Side-chain replacements in an antibody Fv against aspartate 1-decarboxylase

The starting design was an antibody Fv modelled against bacterial aspartate 1-decarboxylase, its heavy chain lying mainly over surface loops and its light chain reaching a helix and a strand.

Target sequence: MLRQFLMAKIHGGTVTRCDLNYEGSCGLGEELLQASGIRPLEKVLVLNVSTGNRLETYAIRSATRGEIALNGAAARYASPGDKVIIIAFAILSDSEIATHRARILILNDRNQIKSAKLQRVSAR

Starting design: VH: EVQLVESGGGLVQPGGSLRLSCAASGFTYNNNYMHWVRQAPGKGLEWVASIRLSKGSTSYADSVKGRFTISADTSKNTAYLQMNSLRAEDTAVYYCAREKDTSSKRVPNDYYLAYWGQGTLVTVSS VL: DIQMTQSPSSLSASVGDRVTITCRASQSITKALAWYQQKPGKAPKLLIYSASSLQSGVPSRFSGSRSGTDFTLTISSLQPEDFATYYCQQTFSDKRTFGQGTKVEIK

Co-folded model of the target and the binder:
């Protein structure tokens, strides 16, 4: 049996750029990719806390440090300065659940990592 | 011209309190962060605290959390460091520093301390 | 927290020497590293940002490089004004940590 579990959560992100003329994606700065474990082309859910909107897209690497960009059609879901939560999920077999650790990042208002923790799936 | 001027240092007994000020001039943007960095005599640099001047967002080193409070008065472009329950190991030169400013108004930008004040000495002893 | 370990803690060198200072991060910090120079009685001065980018007004004899979690500051030909203490600082997280410093002394 395969079950979906949280893989990574980036909490408190601030949208830095919206680019309607680029391919639909969520651009993430290198520090955010590294700390979250999200890889380019990986599916992400973007929850816009400022507007209540949500969307599914994929991550890309941004060369700009601390960037959280919403590109293409995703750019219609946000404005620069909006607060977002970025979530990625893992599909786990039963044998993988006990060792799985979700990466949870809390960002400051400049998208620097304020805290980072690993959270295991509880037995209960 | 960018200038940072610290004030408020001095001699204080253990358990006492002191308030440092850092006045900034020559900046045209409010989205900058002010930092306090200290250096004990003969020792290296230690980051102490930071604040975003326009929003009051703060962070602290573990060594000072709960004892020191950073604040800002944006109308005066000034940051403050309230130091309570001072200990001998808090003896240091306290520098204020400001991050490299860019012409971009994007929320995250540069995080490097390009501007430093001259420092103010805090001595904690009996 | 991210620890930054500098080496050596001090070195002696002559004018004209090539000097290399190393800073190691306890985890990957990507390129989020700065180098500072501090002369006795003075505030630190930013030399290098983003691991290898030279700050405006800094002489070209200073350079920075990265290999994984190891960062290097190089002075290609030491000058009399370069005798100082050098610090690295990570800016990957909001709790910015400095290395313990490297003192460069005249031989």
């Amino acid at each position: 049996m395969l079950r979906q579990f949280l893989m990574a959560k980036i909490h408190g992100g601030t949208v830095t750029r919206c680019d309607l003329n680029y391919e639909g994606s969520c651009g993430l700065g290198e520090e955010l990719l590294q700390a979250s474990g999200i890889r380019p082309l990986e599916k992400v859910l973007v929850l816009n806390v400022s507007t209540g909107n949500r969307l599914e897209t994929y991550a890309i690497r941004s060369a700009t440090r601390g960037e959280i960009a919403l590109n293409g059609a995703a750019a219609r879901y946000a404005s620069p300065g909006d607060k977002v939560i970025i979530i990625a999920f893992a599909i786990l077999s039963d044998s993988e659940i006990a060792t799985h650790r979700a990466r949870i990042l809390i960002l400051n208002d400049r998208n620097q990592i304020k805290s980072a923790k690993l959270q295991r799936v509880s037995a209960r | 011209e960018v200038q940072l001027v610290e004030s408020g240092g001095g001699l204080v007994q253990p358990g006492g309190s002191l308030r440092l000020s850092c006045a900034a001039s020559g900046f045209t943007y409010n989205n900058n962060y002010m930092h306090w960095v200290r250096q004990a005599p003969g020792k290296g640099l230690e980051w102490v605290a930071s604040i975003r001047l326009s929003k009051g967002s703060t962070s602290y080193a573990d060594s000072v959390k709960g004892r020191f409070t950073i604040s800002a008065d944006t109308s005066k472009n000034t940051a403050y460091l309230q130091m309570n329950s001072l200990r001998a190991e808090d003896t240091a030169v306290y520098y204020c520093a400001r991050e490299k400013d860019t012409s971009s108004k994007r929320v995250p930008n540069d995080y490097y301390l390009a501007y430093w004040g001259q420092g103010t000495l805090v001595t904690v002893s009996s | 927290d991210i620890q930054m370990t500098q080496s050596p803690s001090s070195l002696s060198a002559s004018v004209g020497d090539r000097v290399t200072i190393t800073c190691r991060a306890s985890q990957s910090i990507t390129k989020a590293l700065a180098w500072y120079q501090q002369k006795p009685g003075k505030a630190p001065k930013l030399l290098i940002y983003s691991a290898s980018s030279l700050q405006s007004g800094v002489p070209s004899r200073f350079s920075g490089s990265r290999s994984g979690t190891d960062f290097t500051l190089t002075i290609s030909s030491l000058q009399p004004e370069d005798f100082a203490t050098y610090y690295c600082q990570q800016t990957f997280s909001d709790k910015r940590t400095f290395g313990q410093g490297t003192k460069v002394e005249i031989k």

Binder residues carry H: or L: for the heavy or light chain, numbered sequentially along each, and target residues have no prefix. The heavy chain gathered around D109 and R110, the light chain covered E30, E31, Q34, A35 and Q112 to K114, and both met R65. All structures and outcomes here came from computational predictions assessed at the interface, not from measurements. Each candidate was compared with the parent sequence, meaning the best design up to that point.

The first candidate, H:Y111->S, replaced a CDR-H3 tyrosine that lay against R65, R110 and Q112 and hydrogen-bonded to the R110 backbone. With serine installed, the Fv was predicted to be a far inferior binder. It could not be placed reliably, perhaps because serine was too short to span those residues.

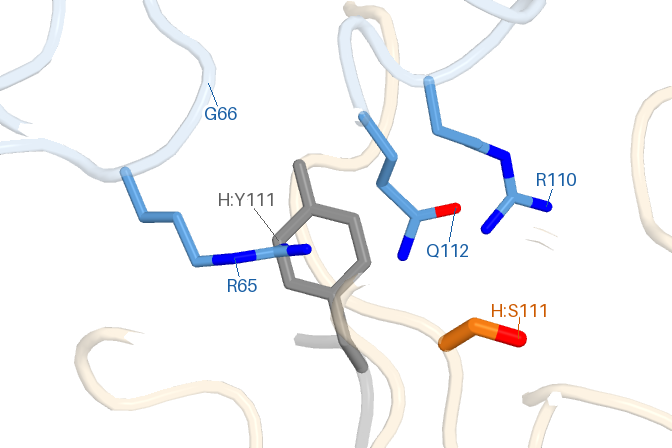
H:Y111->S beside R65, G66, R110 and Q112, with the old side chain gray, the new one orange and target residues blue. These views use one predicted model apiece and draw its polar contacts as dashes; the description keeps to bonds found in a majority of the models.

L:D94->Y changed a CDR-L3 aspartate that touched K114 and paired backbone to backbone with I113. Under this replacement, the modelled interface became much weaker. No dependable pose emerged, though a small acid plausibly suited the neighboring lysine better than a bulky ring did.

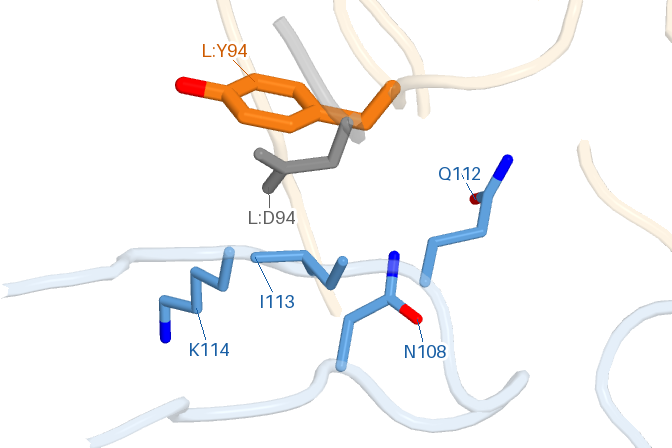
L:D94->Y with N108, Q112, I113 and K114.

In L:F92->N, the original ring rested on E31, A35 and I113. Once the change was made, binding was expected to be far poorer. The geometry was uncertain, but a small polar amide probably could not supply the nonpolar cover that joined helix and strand.

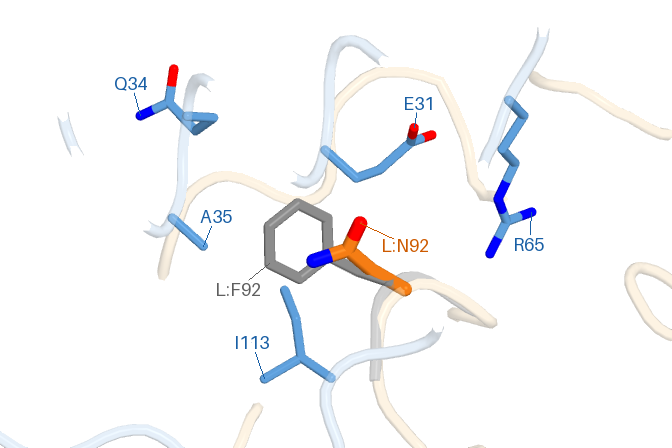
L:F92->N laid onto the parent's pose, near E31, A35 and I113.

L:S28->F enlarged a CDR-L1 serine that touched Q34. Following this replacement, the Fv was predicted to bind less tightly. Its placement was unresolved, so a mismatch between the large ring and this polar spot remained only a possibility.

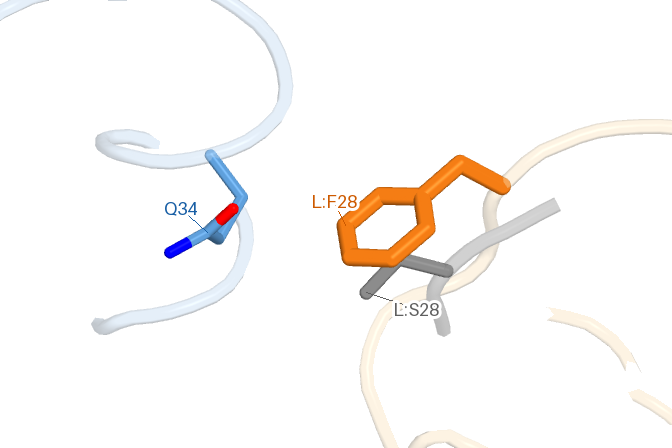
L:S28->F next to Q34.

H:Y111->Q returned to the tyrosine lying across R65, R110 and Q112. The resulting Fv was computed to be a much looser binder than the parent sequence. It had no trustworthy pose. Together with the serine result, this suggested that hydrogen-bonding ability could not substitute for a broad aromatic face.

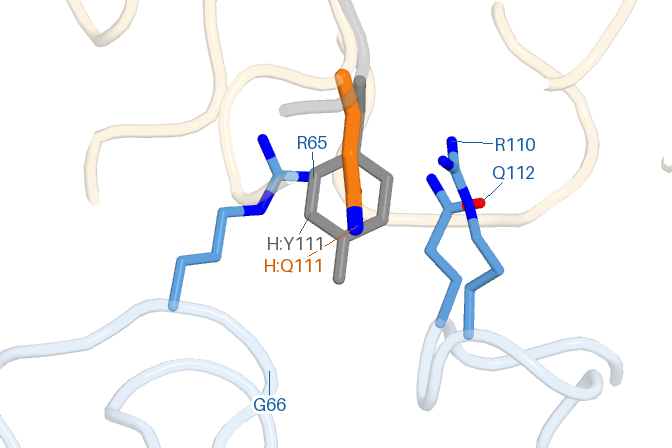
H:Y111->Q laid onto the parent's pose, among R65, G66, R110 and Q112.

L:A32->Q lengthened a CDR-L1 alanine that only grazed E31 and R65. With glutamine installed, the candidate was predicted to be far inferior, and the starting design remained the parent sequence. No clear arrangement was found; there may have been too little room for a long side chain.

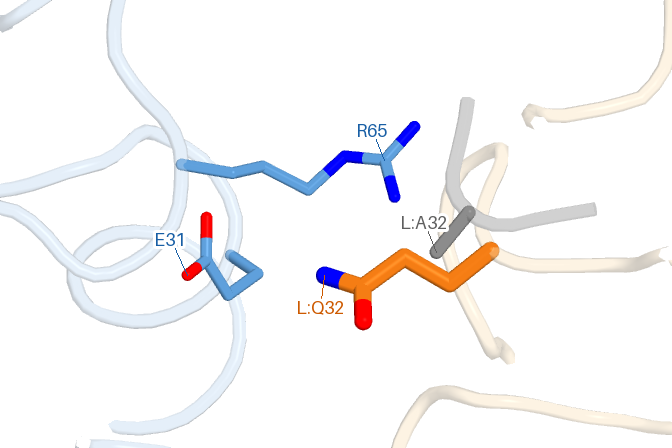
L:A32->Q with E31 and R65.

L:A32->S + L:T91->N changed the same alanine along with a CDR-L3 threonine, which hydrogen-bonded to R65 through its side chain and to R65 and Q112 through its backbone. Under the pair, the modelled interface became much stronger, and this candidate became the parent sequence. L:S32 now hydrogen-bonded to E31 and R65, while L:N91 kept the threonine's bonding pattern. Elsewhere, H:R106 engaged P80 and the L:S93 backbone bonded to Q112. Compact polar groups probably complemented the charged patch around R65, but neither replacement could be credited alone.

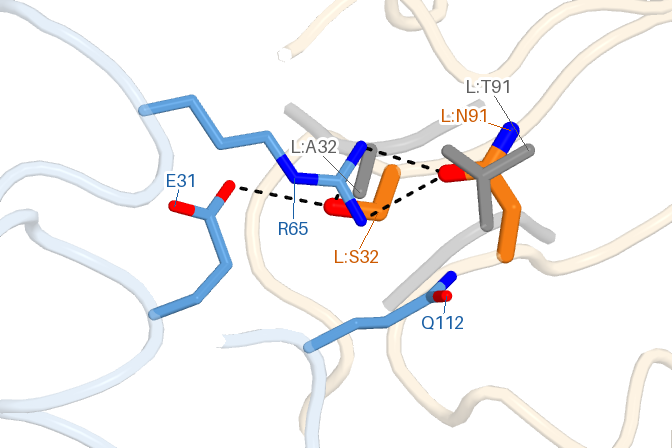
L:A32->S + L:T91->N with E31, R65 and Q112.

L:D94->T revisited the aspartate, which now lay against Q112 as well as K114 and still paired with I113. With this change made, predicted binding was far poorer. Threonine kept those contacts and added N108, but L:T30 and L:S32 lost hydrogen bonds to E31, as did H:R106 to P80. Since tyrosine had also fared badly, negative charge near K114 may have mattered, although no salt bridge was seen.

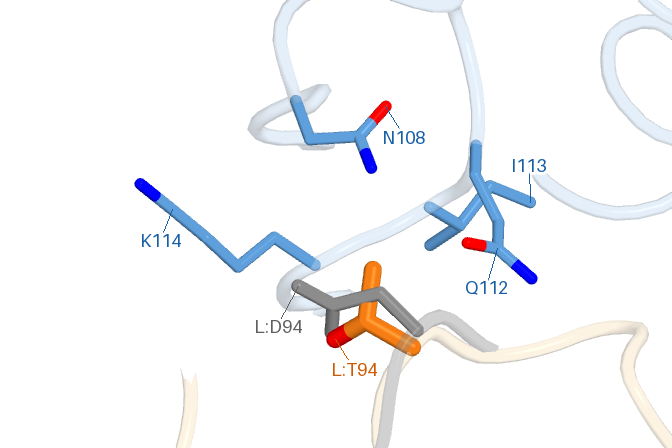
L:D94->T with N108, Q112, I113 and K114.

H:S57->R replaced a CDR-H2 serine that hydrogen-bonded to D109. Following the replacement, the Fv was expected to bind much less tightly. Its contacts could not be established. D109 already had a salt-bridge partner in H:R52, so another arginine may have brought crowding and repulsion.

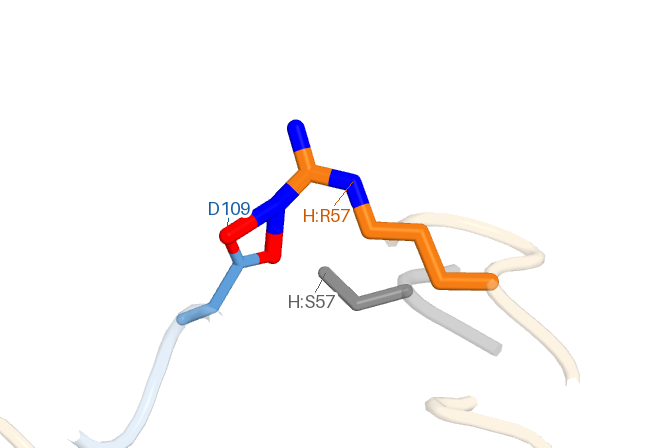
H:S57->R beside D109.

H:Y33->D put an acid in place of a CDR-H1 tyrosine that hydrogen-bonded to D109 and leaned on R110. The result was a much looser predicted binder than the parent sequence. Aspartate formed a salt bridge with R110, but the bond to D109 vanished, H:R52 sat close to the like-charged R110, and light-chain bonds to E31 were lost. The new ion pair apparently could not repay these costs.

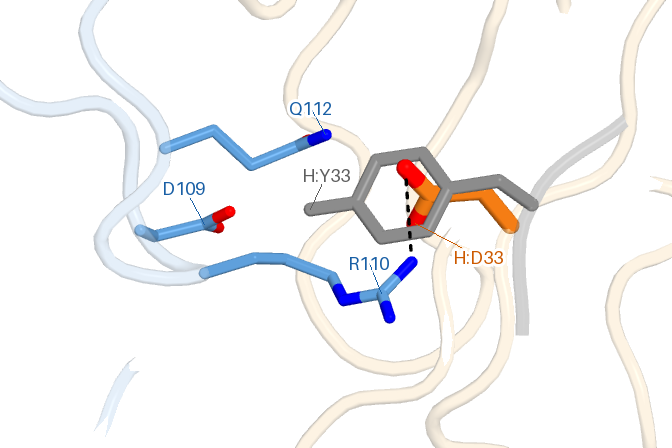
H:Y33->D with D109, R110 and Q112.

L:N91->A trimmed the asparagine whose side chain bonded to R65 and whose backbone bonded to R65 and Q112. With alanine installed, the Fv was computed to be far inferior. The backbone bonds survived, but the side-chain bond disappeared, along with contacts elsewhere, including that of H:N109 to the R65 backbone. This pointed to a need for a polar side chain facing R65.

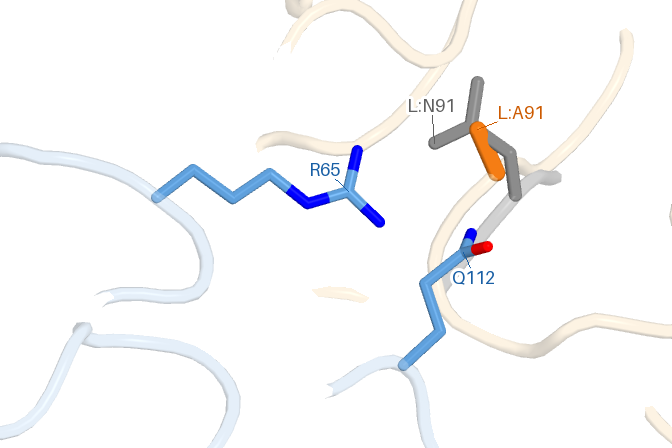
L:N91->A with R65 and Q112.

L:N91->Q kept the amide that had bonded to R65 but set it a methylene farther out. Under this replacement, the predicted interface became much weaker. The complex had no well-defined pose. Reach probably mattered as well as polarity, since the shorter threonine and asparagine had both made the bond.

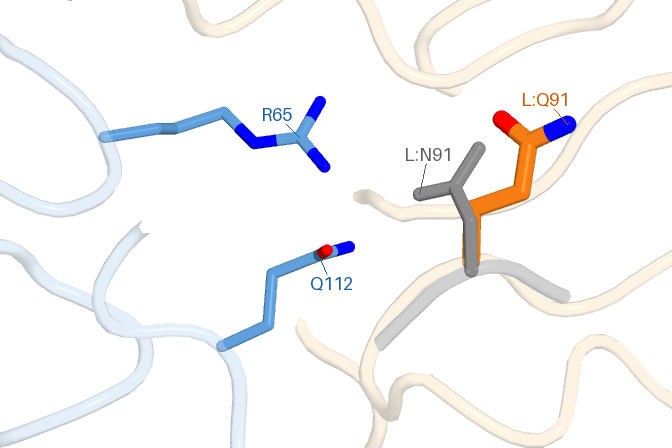
L:N91->Q with R65 and Q112.

L:S28->Y offered a hydroxyl-bearing ring where serine touched Q34. Once it was made, binding was expected to be far poorer. Tyrosine still met Q34, but CDR-H3 lost contacts with P80, R110 and R65. Read alongside the phenylalanine result, this suggested that bulk here disturbed the seating of the whole Fv.

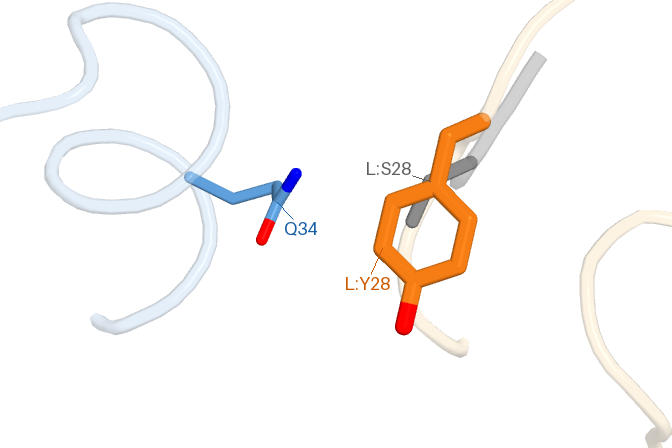
L:S28->Y next to Q34.

H:K55->H + L:T30->R changed a lysine that only brushed D109 and a threonine that sat against E30, E31 and Q34, hydrogen-bonding to E31. Following both replacements, the Fv was predicted to bind much less tightly. No reliable structure was obtained. Arginine may have been too large for the helix surface despite the nearby acids, but the histidine could also have been responsible.

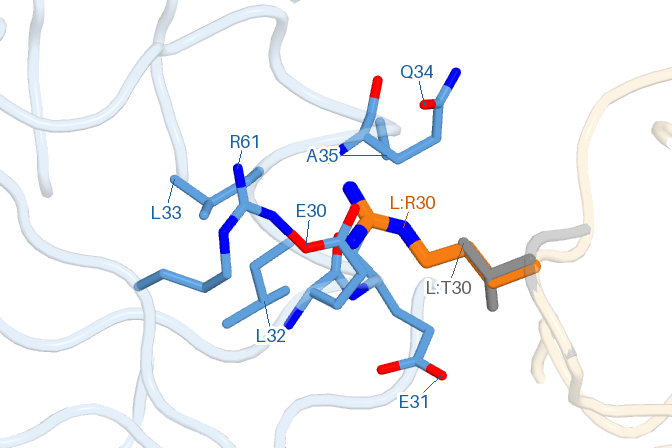
L:T30->R laid onto the parent's pose, near E30, E31, Q34 and R61.

L:S93->T added a methyl group to a CDR-L3 serine that bonded to Q112 through its backbone and to the I113 backbone through its hydroxyl. The resulting Fv was a tighter predicted binder and became the parent sequence. Threonine kept the Q112 bond and traded the I113 bond for packing against that residue, while H:N109 lost its bond to R65. The added nonpolar contact likely outweighed those losses, and a beta-branched residue may have suited the backbone alongside the target strand.

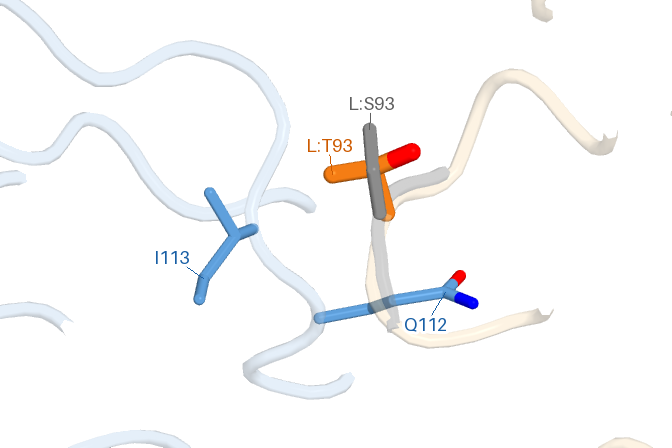
L:S93->T with Q112 and I113.

H:Y112->L replaced a CDR-H3 tyrosine that had hydrogen-bonded to R65 at the start but now scarcely reached it. With leucine installed, the candidate was predicted to be far inferior. Leucine made no consistent target contact, and H:R52 gained one with R110. The contacts did not explain the drop; the tyrosine may have supported the loop's shape.

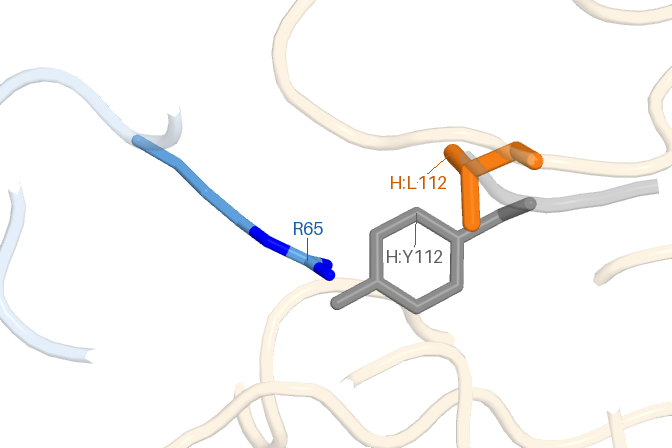
H:Y112->L near R65.

L:R96->Y exchanged a CDR-L3 arginine that lay close to R110, another positive side chain. Under this replacement, the modelled interface became stronger, and the change was kept. Tyrosine hydrogen-bonded to R110, so the gain probably came from replacing charge repulsion with a neutral polar partner.

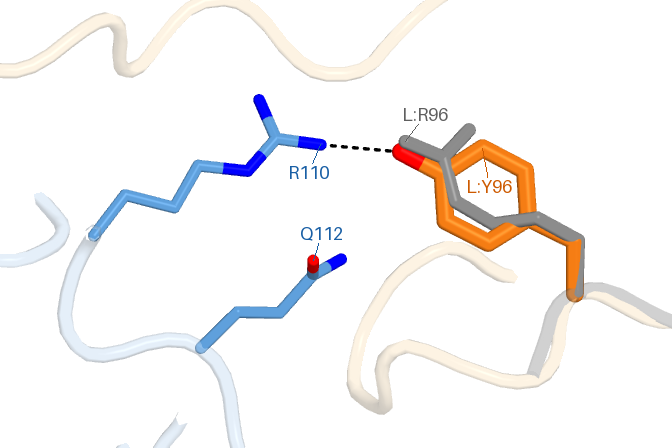
L:R96->Y with R110 and Q112.

The best design overall carried L:A32->S + L:T91->N + L:S93->T + L:R96->Y, with the heavy chain unchanged. It was predicted to bind far better than the starting design, and its interface was modelled with confidence.

Final design: VH: EVQLVESGGGLVQPGGSLRLSCAASGFTYNNNYMHWVRQAPGKGLEWVASIRLSKGSTSYADSVKGRFTISADTSKNTAYLQMNSLRAEDTAVYYCAREKDTSSKRVPNDYYLAYWGQGTLVTVSS VL: DIQMTQSPSSLSASVGDRVTITCRASQSITKSLAWYQQKPGKAPKLLIYSASSLQSGVPSRFSGSRSGTDFTLTISSLQPEDFATYYCQQNFTDKYTFGQGTKVEIK

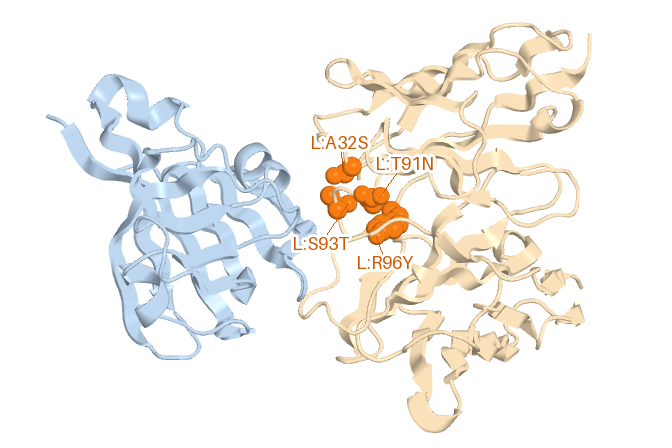
The final complex, with the target pale blue, the binder pale orange and side chains that differ from the start as orange spheres.

For this target, the predictions favored surrounding R65 and R110 with aromatic faces and well-placed polar groups. H:Y111 lay across both arginines, compact L:S32 and L:N91 hydrogen-bonded to R65, and R110 met H:Y33, neutral L:Y96 and acidic H:E99. D109 was held by H:Y33, H:R52 and the small hydroxyl side chain of H:S57, although H:R52, like H:E99, was never varied. Along Q112 to K114, the preferred residues were an aromatic L:F92, a branched L:T93 and an acidic L:D94, while small L:S28 and L:T30 rested on the helix.

The predictions disfavored removing the rings at H:Y33, H:Y111, H:Y112 or L:F92, putting long or bulky side chains at L:S28, L:S32, L:N91 or H:S57, and giving up the polar group of L:N91 or the acid of L:D94. They also argued against a positive charge at L:Y96, beside R110. Adding an opposite charge was not enough by itself: the favored side chains appeared to match their sites in size and reach as well as in chemistry.